# Mutating an antibody Fv against an ASCH domain-containing protein

The target, an ASCH domain-containing protein from the Terrabacteria group: MNQPAHIEAYWQAFLQQHPESILYETFQFAGGGAIGDTLGALVVAGTKTATCSAYDLYEKEGDALPQVGHYSIVLNSREEVLALIQTTHVEIVPFNEVSEEFALAEGEGDYEDWWEGHVRFFSQLLPQYDVPYREDMLVVCERFRVVQ

The starting Fv, numbered sequentially along each chain: VH: EVKLHQSGAELVNPGASVKISCKAPGYNGILNFMEWVKQRPGHGLEWIGEILVGVGEPNYNEKFKDKATFTADTSSNTAYMQLSSLTSDDSAVYYCAKGFYKYWGQGTTVTVSS VL: DIELTQSPSSMYASLGERVTITCKASQDYQGWFNWFQQKPGKSPKTLIYHTSKLKDGVPSRFSGSGSGQDYSLIISSLEFEDMGIYYCLQHRPGLATFGGGTKLELK

Here is the predicted structure of the unmutated complex.
């Protein structure tokens, strides 16, 4: 995986102090842009402690699911490091069965705000991969903590 | 129930500008759109565009992109629409809406004098 | 761009009658489809969102259906309070189109 040198240096510095740590991914929320920057800022502020993603895209792209204890690096749209997070919980549920408690942990508003935002996001994203949007599609619900 | 409150009616001269506000009290959704809709007297509804309030990024109907400018104040949960270079064709009721158009403002009447 | 052809543009109907209003999209946009009622001097009132979901507080005599390019609003048994203008809407982020409206008058 080709990483900018500053991101690789960031991870290597953490790994030096925590040598058994596993990096799962380096990413921008919502595919990046201004939305990604806003969601990343919520993580830094401590108000966003959860995220969900479309299960079918993991299989479509051949990606491993997130695992408890693994780390990820959150970036902004300029590829600057915003935070290091660690996965604390992973659950796969139907999108329309995601709990209000989980939705609130995403820090993106109340449950109606969370639902509307994710309906819009998935409805635009999934067709790009030839995956149909459905209200009962599986989502990967991930909780995390900010490490640094 | 979400209640959207719009600023009051405006009587303006041709060529002037007007700024309409739409406030969603108790609203804290960062990633939701506020929609703007025009209705001329005796006419149907016409989409002007939308703004993602928490981010401040607008989408415009191409017909209105030189007429309307959207802004937002996240701290007050208020969206704004400015209409510029007003003509008689701009005389209308303007609505805001959110939540997949489940919630509508009361409307703001703009009258462009002759 | 997407055009919505709403039919009929106006109609007369009797109390208790089944009323059907249709919207045809010029292409399958895979957006969300809503229906509204508007009374004179009032803002639009949402009846149906996401094609068939009834908004809370709207009477169960209203229903919506459709897929692809063809969508319908049905009033199973017309009541006096149902007089007004009905609009359809198809929308997604960055794009929205209203139908031309249907004026429903009681006979």
């Amino acid at each position: 995986m080709n990483q900018p040198a500053h991101i690789e240096a960031y991870w290597q510095a953490f790994l030096q102090q925590h040598p058994e740590s596993i990096l799962y991914e380096t990413f921008q929320f919502a595919g990046g842009g201004a939305i990604g920057d806003t969601l990343g800022a919520l993580v830094v502020a401590g108000t966003k402690t959860a995220t969900c993603s479309a299960y079918d895209l993991y299989e479509k792209e051949g990606d491993a699911l997130p695992q408890v204890g693994h780390y990820s690096i959150v970036l902004n749209s300029r590829e600057e490091v915003l935070a290091l997070i660690q996965t604390t919980h992973v659950e796969i549920v139907p999108f329309n069965e995601v709990s209000e408690e989980f939705a609130l942990a995403e820090g993106e508003g109340d449950y109606e705000d969370w639902w509307e935002g994710h309906v819009r996001f998935f409805s635009q994203l999934l067709p790009q991969y030839d995956v149909p949007y459905r209200e009962d599609m599986l989502v990967v619900c991930e909780r995390f903590r900010v490490v640094q | 129930e979400v209640k959207l409150h719009q600023s009051g009616a405006e009587l303006v001269n041709p060529g002037a500008s007007v700024k309409i506000s739409c406030k969603a009290p108790g609203y804290n959704g960062i990633l939701n759109f506020m929609e703007w809709v025009k209705q001329r007297p005796g006419h149907g509804l016409e989409w002007i565009g939308e703004i993602l309030v928490g981010v401040g990024e607008p989408n415009y109907n191409e017909k209105f992109k030189d007429k309307a400018t959207f802004t937002a104040d996240t701290s007050s949960n208020t969206a704004y629409m400015q209409l510029s270079s007003l003509t008689s064709d701009d005389s209308a009721v303007y609505y805001c809406a959110k939540g997949f158009y489940k919630y509508w403002g009361q409307g703001t009447t703009v009258t462009v004098s002759s | 761009d997407i055009e919505l052809t709403q039919s009929p543009s106006s109609m007369y109907a009797s109390l208790g009658e089944r009323v059907t209003i249709t919207c045809k999209a010029s292409q399958d946009y895979q957006g969300w489809f809503n229906w509204f009622q508007q009374k004179p001097g009032k803002s639009p009132k949402t009846l149906i969102y996401h094609t068939s979901k009834l908004k809370d507080g709207v009477p169960s005599r209203f229903s919506g259906s459709g897929s692809g390019q063809d969508y319908s609003l049905i009033i199973s048994s017309l009541e006096f309070e149902d007089m007004g203008i009905y609009y359809c809407l198809q929308h997604r982020p960055g794009l929205a189109t209203f139908g031309g409206g249907t004026k429903l008058e009681l006979k």

All structures and binding effects described here were predicted, and none was measured.

Variant 1. VH E35->D/G54->E/K102->E changed the starting design at three sites. E35 and G54 had only grazed target R120 and T38, respectively, while K102 formed salt bridges with target E112 and E116. Predicted binding was much weaker, and the start remained the current lead. No reliable pose emerged. Placing a negative charge beside those glutamates probably turned attraction into repulsion, although the other mutations may have contributed.

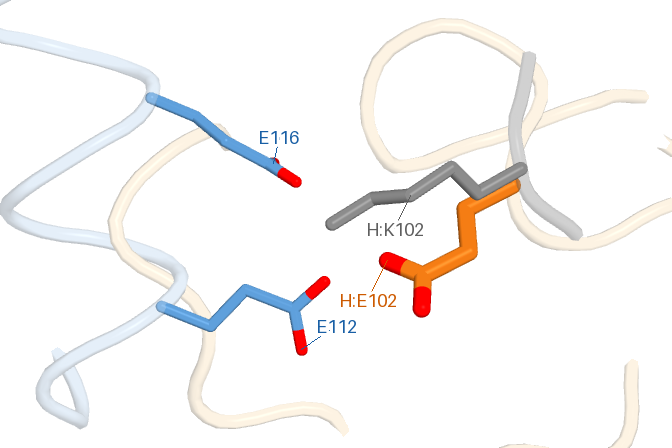
VH K102->E laid onto the earlier pose near target E112 and E116, with the old side chain gray, the new one orange and target residues blue. Throughout, dashed lines are the polar contacts of just the one model drawn; the text goes by what most predictions agree on, which may be fewer bonds.

Variant 2. VH L31->W/P58->T came with VL G31->L. VH L31 had rested against target I35 and L39; the other two made no lasting contact. The modelled interface improved, making this the current lead. W31 touched target I35, E108, D113 and G117 and hydrogen-bonded to E108, while VH I30 gained target T38, L39 and E108. An indole offers both a broad face and a hydrogen-bond donor, which plausibly suited this partly greasy, partly acidic site.

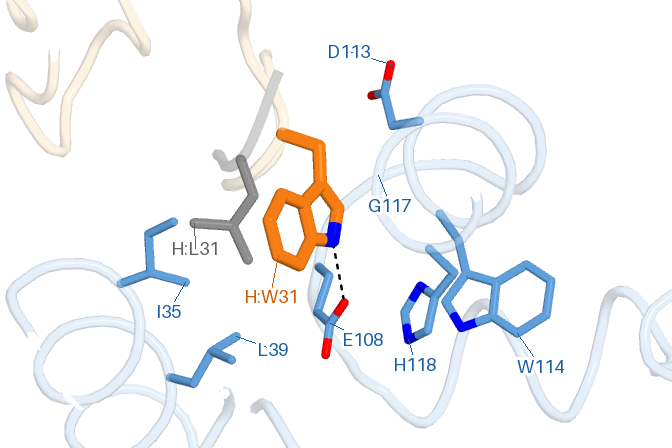
VH L31->W among target I35, L39, E108, D113 and G117.

Variant 3. VH W31->Y/F100->P/K102->F replaced that tryptophan, a phenylalanine lying against target E116 and R120, and the lysine paired with target E112 and E116. The variant ranked lower and was set aside. Y31 kept the hydrogen bond to E108 but lost I35, P100 reached only E116, and F102 had no steady partner. Reduced surface contact and lost charge pairing could both explain the decline.

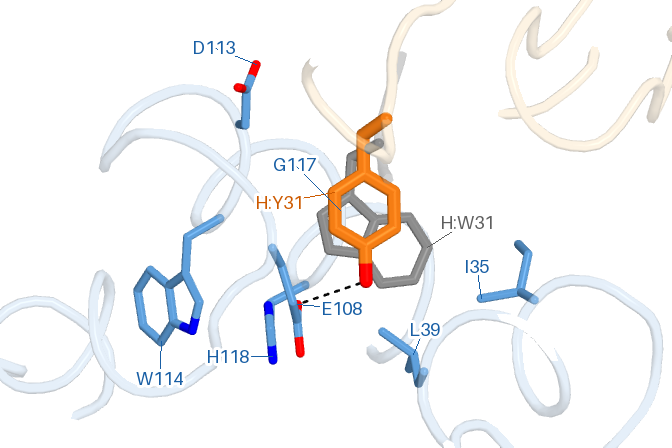
VH W31->Y beside target I35, E108, D113 and G117.

Variant 4. VH I30->L/F100->E was combined with VL K53->F. I30 had touched target T38 and L39 and shared a backbone hydrogen bond with target E108. F100 lay against target E116 and R120, and K53 no longer had a stable contact. Computed binding went down sharply, so the lead was unchanged. The complex could not be placed with confidence. A carboxylate near E116 is one suspect, and altered branching at position 30 another.

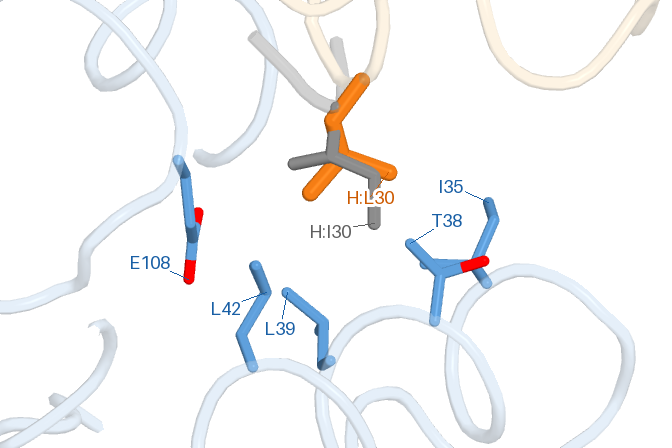
VH I30->L near target T38, L39 and E108.

Variant 5. The mutations were VH G29->L/E35->A and VL P93->I. G29 had brushed target E108 and G109, E35 now formed a salt bridge with target R120, and P93 sat against target Q124. The predicted effect was strongly negative, and nothing was carried forward. Without a dependable pose the cause stayed uncertain, but alanine cannot pair with arginine, and leucine may have crowded the space around glycine.

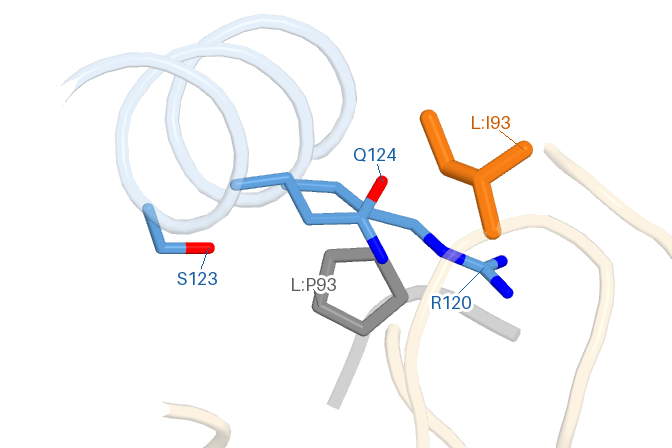
VL P93->I near target R120, S123 and Q124.

Variant 6. VH Y27->L/E50->D/F100->E altered a light touch on target E108, a salt bridge to target R120, and the ring against target E116 and R120, respectively. Predicted binding was weaker, and the variant was dropped. None of the new residues held a steady contact. Aspartate was probably too short to reach R120 from position 50, while glutamate could not replace an aromatic surface.

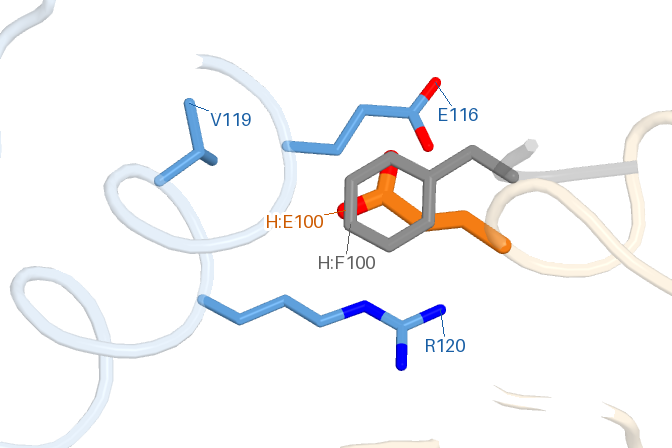
VH F100->E near target E116, V119 and R120.

Variant 7. VH I30->V/M34->V was paired with VL K53->N. Of these, only I30 had engaged the target, at T38, L39 and E108. This variant ranked higher and became the current lead. V30 preserved those contacts, including the backbone hydrogen bond, and the other two remained unengaged. Valine retains isoleucine's branching close to the backbone, but the contacts did not explain the gain.

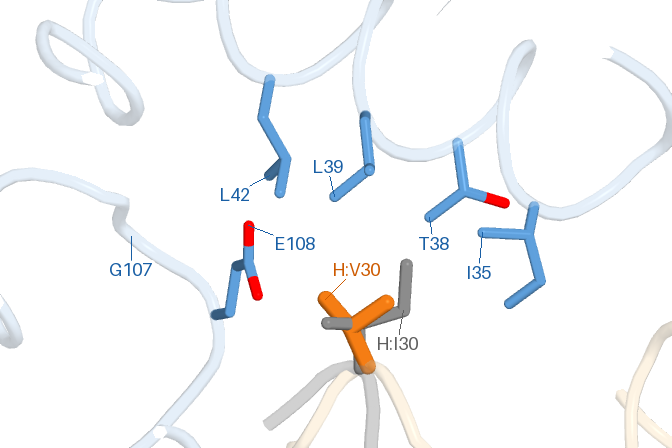
VH I30->V beside target T38, L39 and E108.

Variant 8. In VH Y27->F/G29->S/G54->V, the tyrosine had been hydrogen-bonded to target D113, G29 had skimmed target E108, G109 and D113, and G54 had no regular partner. Computed binding went up, and all three mutations entered the lead. F27 lost contact, but S29 took over the hydrogen bond to D113. V54 lightly touched target I35 and T38, and VH Y103 hydrogen-bonded to target E112. Serine's small hydroxyl side chain plausibly fitted well beside the aspartate.

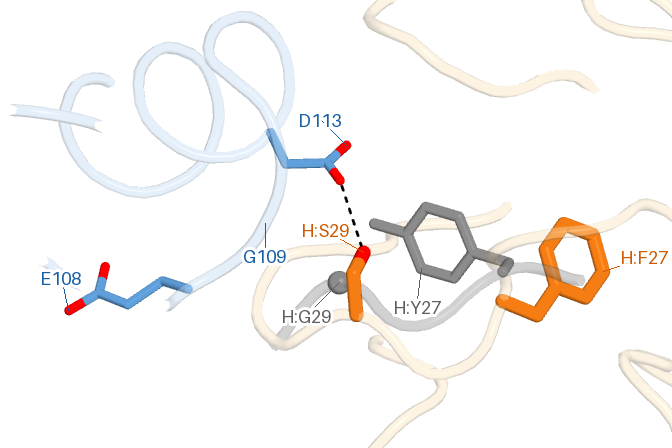
VH G29->S and Y27->F near target E108, G109 and D113.

Variant 9. VH S29->V/F33->Y came with VL H50->R. S29 had bonded to target D113, F33 lay against target E116 and R120, and H50 hydrogen-bonded to target E135. The modelled interface deteriorated severely, leaving the lead in place. V29 touched D113 without bonding, Y33 kept only R120, and R50 turned toward target W115 and a salt bridge with target E112. The hydrogen bonds from VH V30 and Y103 also vanished. The new charge pair apparently could not offset these losses.

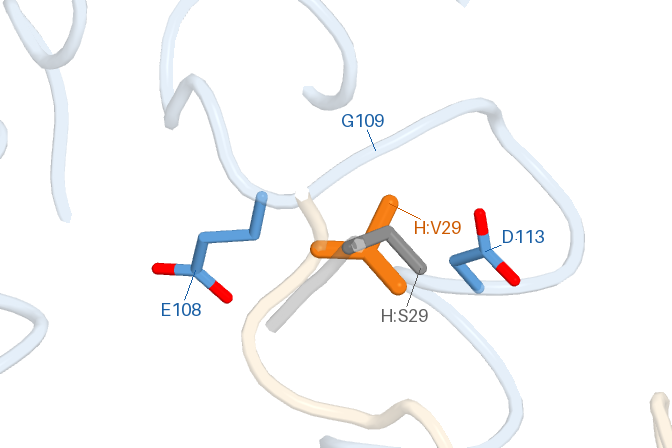
VH S29->V beside target E108, G109 and D113.

Variant 10. VL H91->V/P93->L changed a histidine at the fringe of target R120 and a proline against target S123 and Q124. The predicted effect was positive, and this became the current lead. V91 made no lasting contact, while L93 lay against R120 and Q124. Leucine may have covered the hydrocarbon portions of those long side chains, though its effect was not separated from that of V91.

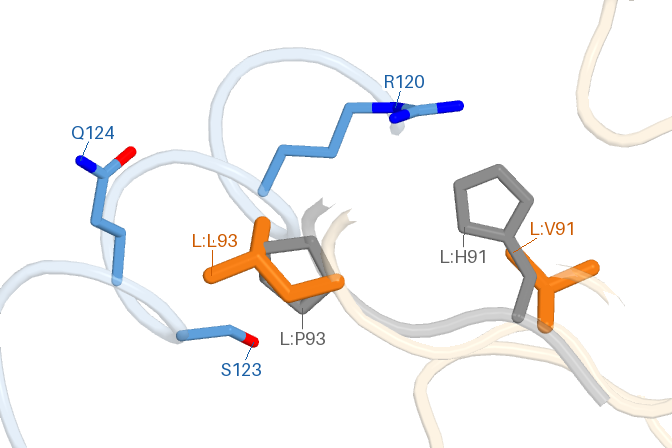
VL P93->L and H91->V near target R120, S123 and Q124.

Variant 11. VH F33->W/L52->Y and VL L93->F enlarged three side chains. F33 had contacted target E116 and R120, L52 target I35, and L93 target R120 and Q124. The variant ranked far lower and was discarded. The pose shifted: W33 met I35 and R120, Y52 hydrogen-bonded to target T38, and F93 retained only Q124. VH S29 lost its bond to target D113, and VH W31 also left that residue. The added bulk probably displaced the Fv.

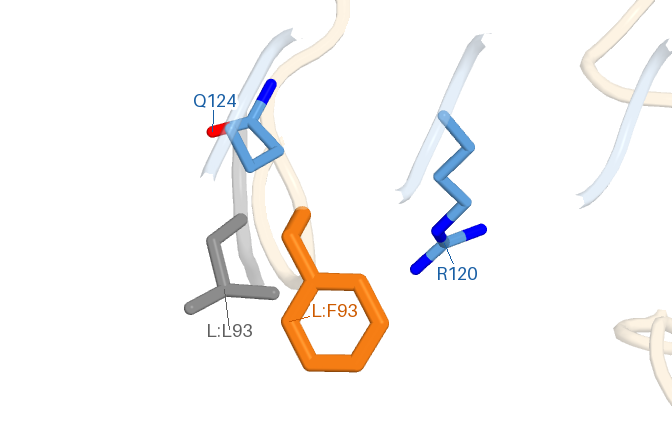
VL L93->F near target R120 and Q124, with the old binder laid onto the new pose.

Variant 12. VH E57->D/G99->F was joined by VL H50->Y. E57 had no steady contact, G99 just reached target E116, and H50 hydrogen-bonded to target E135. Computed binding went down steeply, and the lead stood. D57 grazed target A34, F99 pressed against target E112, D113 and E116, and Y50 bonded to E116 instead of E135. Meanwhile VH W31 lost D113 and VH F33 lost E116, suggesting that the new rings disturbed established contacts.

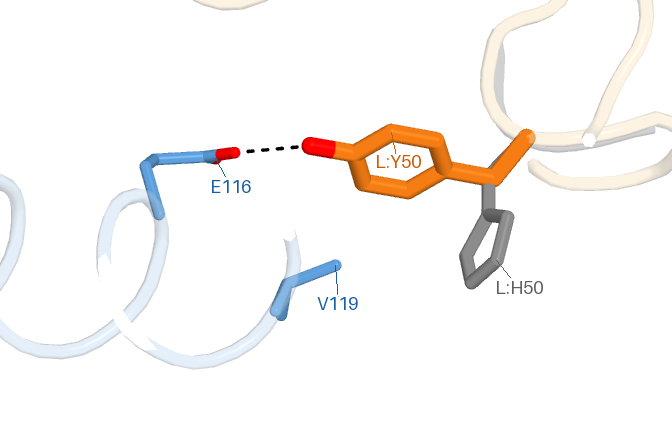
VL H50->Y near target E116 and V119, with the old binder laid onto the new pose.

Variant 13. VH E35->D/V55->F/E57->S involved the glutamate paired with target R120 and close to target E116, a valine against target A34 and I35, and a residue with no stable partner. Predicted binding was much weaker, so none was kept. Yet D35 retained the salt bridge, F55 added target T38, and S57 stayed unengaged. VL L31 traded target V119 for Y133. These modest contact changes did not account for so large a drop.

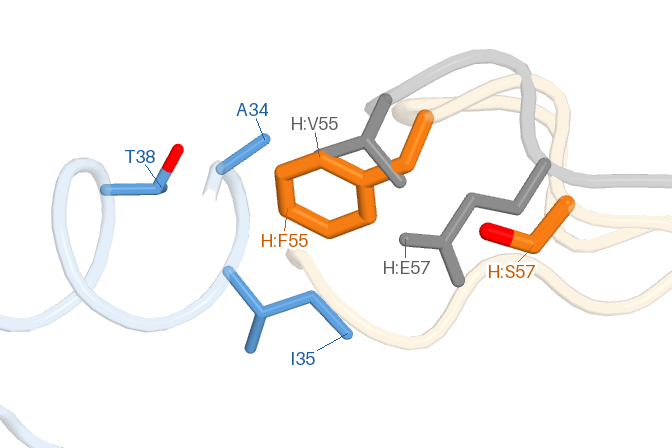
VH V55->F and E57->S near target A34, I35 and T38.

Variant 14. VH W31->S/F33->D accompanied VL L93->H. W31 had spanned target I35, E108, D113 and G117, F33 touched target E116 and R120, and L93 touched target R120 and Q124. The predicted effect was strongly negative, and the lead was retained. In a shifted pose, S31 kept only G117, D33 lost steady contact, and H93 kept only Q124. Replacing large hydrophobic groups with polar ones probably removed much of the interface's support.

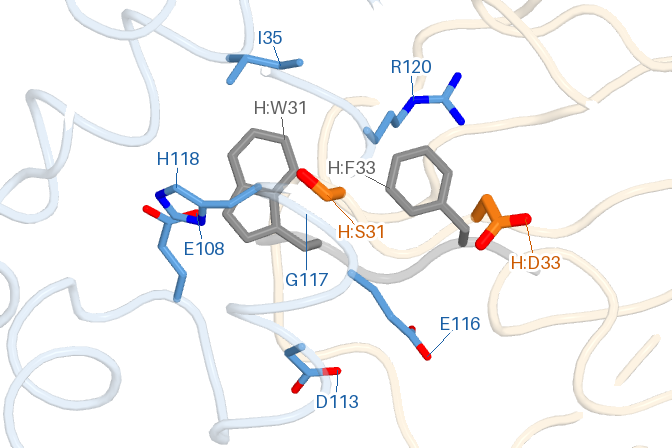
VH W31->S and F33->D near target I35, E108, D113, E116, G117 and R120.

Variant 15. VH W31->L restored the starting residue, alongside VL Q30->V/W32->Q. W31 had made the same broad contact and bonded to target E108, Q30 was unengaged, and W32 rested against target W115. The modelled interface deteriorated greatly, and the variant went no further. VH L31 touched only target G117, Q32 scarcely reached W115, and VL V30 remained unengaged. Losing either indole could have been costly, and this combination did not distinguish them.

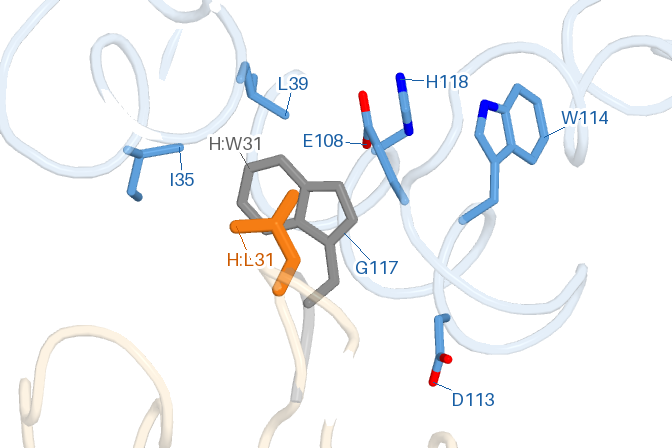
VH W31->L near target I35, E108, D113 and G117.

Variant 16. VH F27->Y, another return to a starting residue, came with VL Q30->S/R92->T. None of the old residues had a steady target contact. Predicted binding was stronger, and this became the current lead. The replacements also stayed unengaged, but VL L31 gained target Y133 and VL L93 gained target S123. The benefit may have been indirect, through small adjustments of the VL loops.

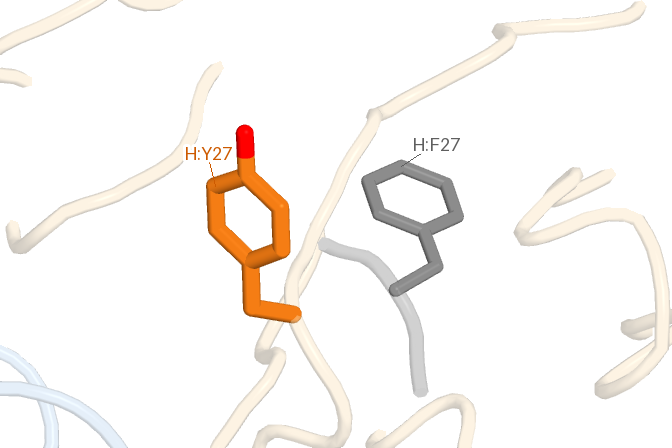
VH F27->Y, with the old binder laid onto the new pose and no target residue close enough to draw.

Variant 16 was the best design overall, with a confidently modelled interface and much stronger predicted binding than the start. It carried VH G29->S/I30->V/L31->W/M34->V/G54->V/P58->T and VL Q30->S/G31->L/K53->N/H91->V/R92->T/P93->L.

Its sequence: VH: EVKLHQSGAELVNPGASVKISCKAPGYNSVWNFVEWVKQRPGHGLEWIGEILVVVGETNYNEKFKDKATFTADTSSNTAYMQLSSLTSDDSAVYYCAKGFYKYWGQGTTVTVSS VL: DIELTQSPSSMYASLGERVTITCKASQDYSLWFNWFQQKPGKSPKTLIYHTSNLKDGVPSRFSGSGSGQDYSLIISSLEFEDMGIYYCLQVTLGLATFGGGTKLELK

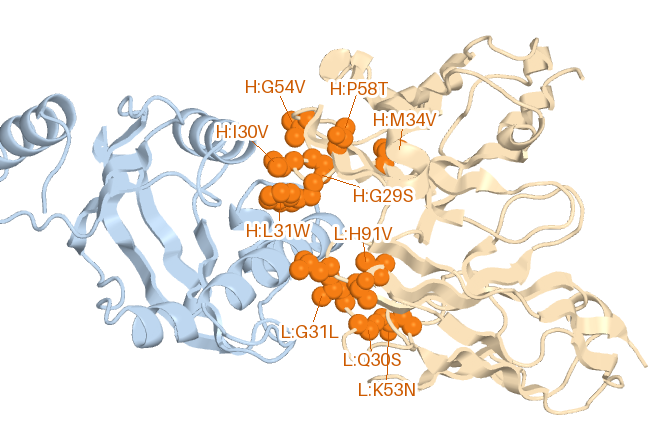
The whole final complex, with the target pale blue, the binder pale orange and side chains that differ from the start as orange spheres.

Because mutations always came in groups, preferences at single positions remain inferences. The predictions favored a VH loop with serine at 29 bonding to target D113, valine at 30 against target T38, L39 and E108, and tryptophan at 31 reaching from target I35 to E108, D113 and G117. Aliphatic VH L52 and V55 covered the patch around target A34 and I35.

Along the target helix that includes E116 and R120, they favored phenylalanines at VH 33 and 100, glutamates at VH 35 and 50 to pair with R120, and VH K102 and Y103 to engage target E112. In VL, they favored tryptophan at 32 against target W115, histidine at 50 bonding to target E135, and leucines at 31 and 93 covering target V119, S123, Q124 and Y133.

The predictions argued against combinations that put new acids at VH 100 or 102, shortened the glutamates facing R120, placed hydrophobic side chains at VH 29, or removed the contacting tryptophans. Variants with bulkier rings at VH 33, 52, 55 or 99, or VL 50 or 93, also ranked lower, even when they made new contacts.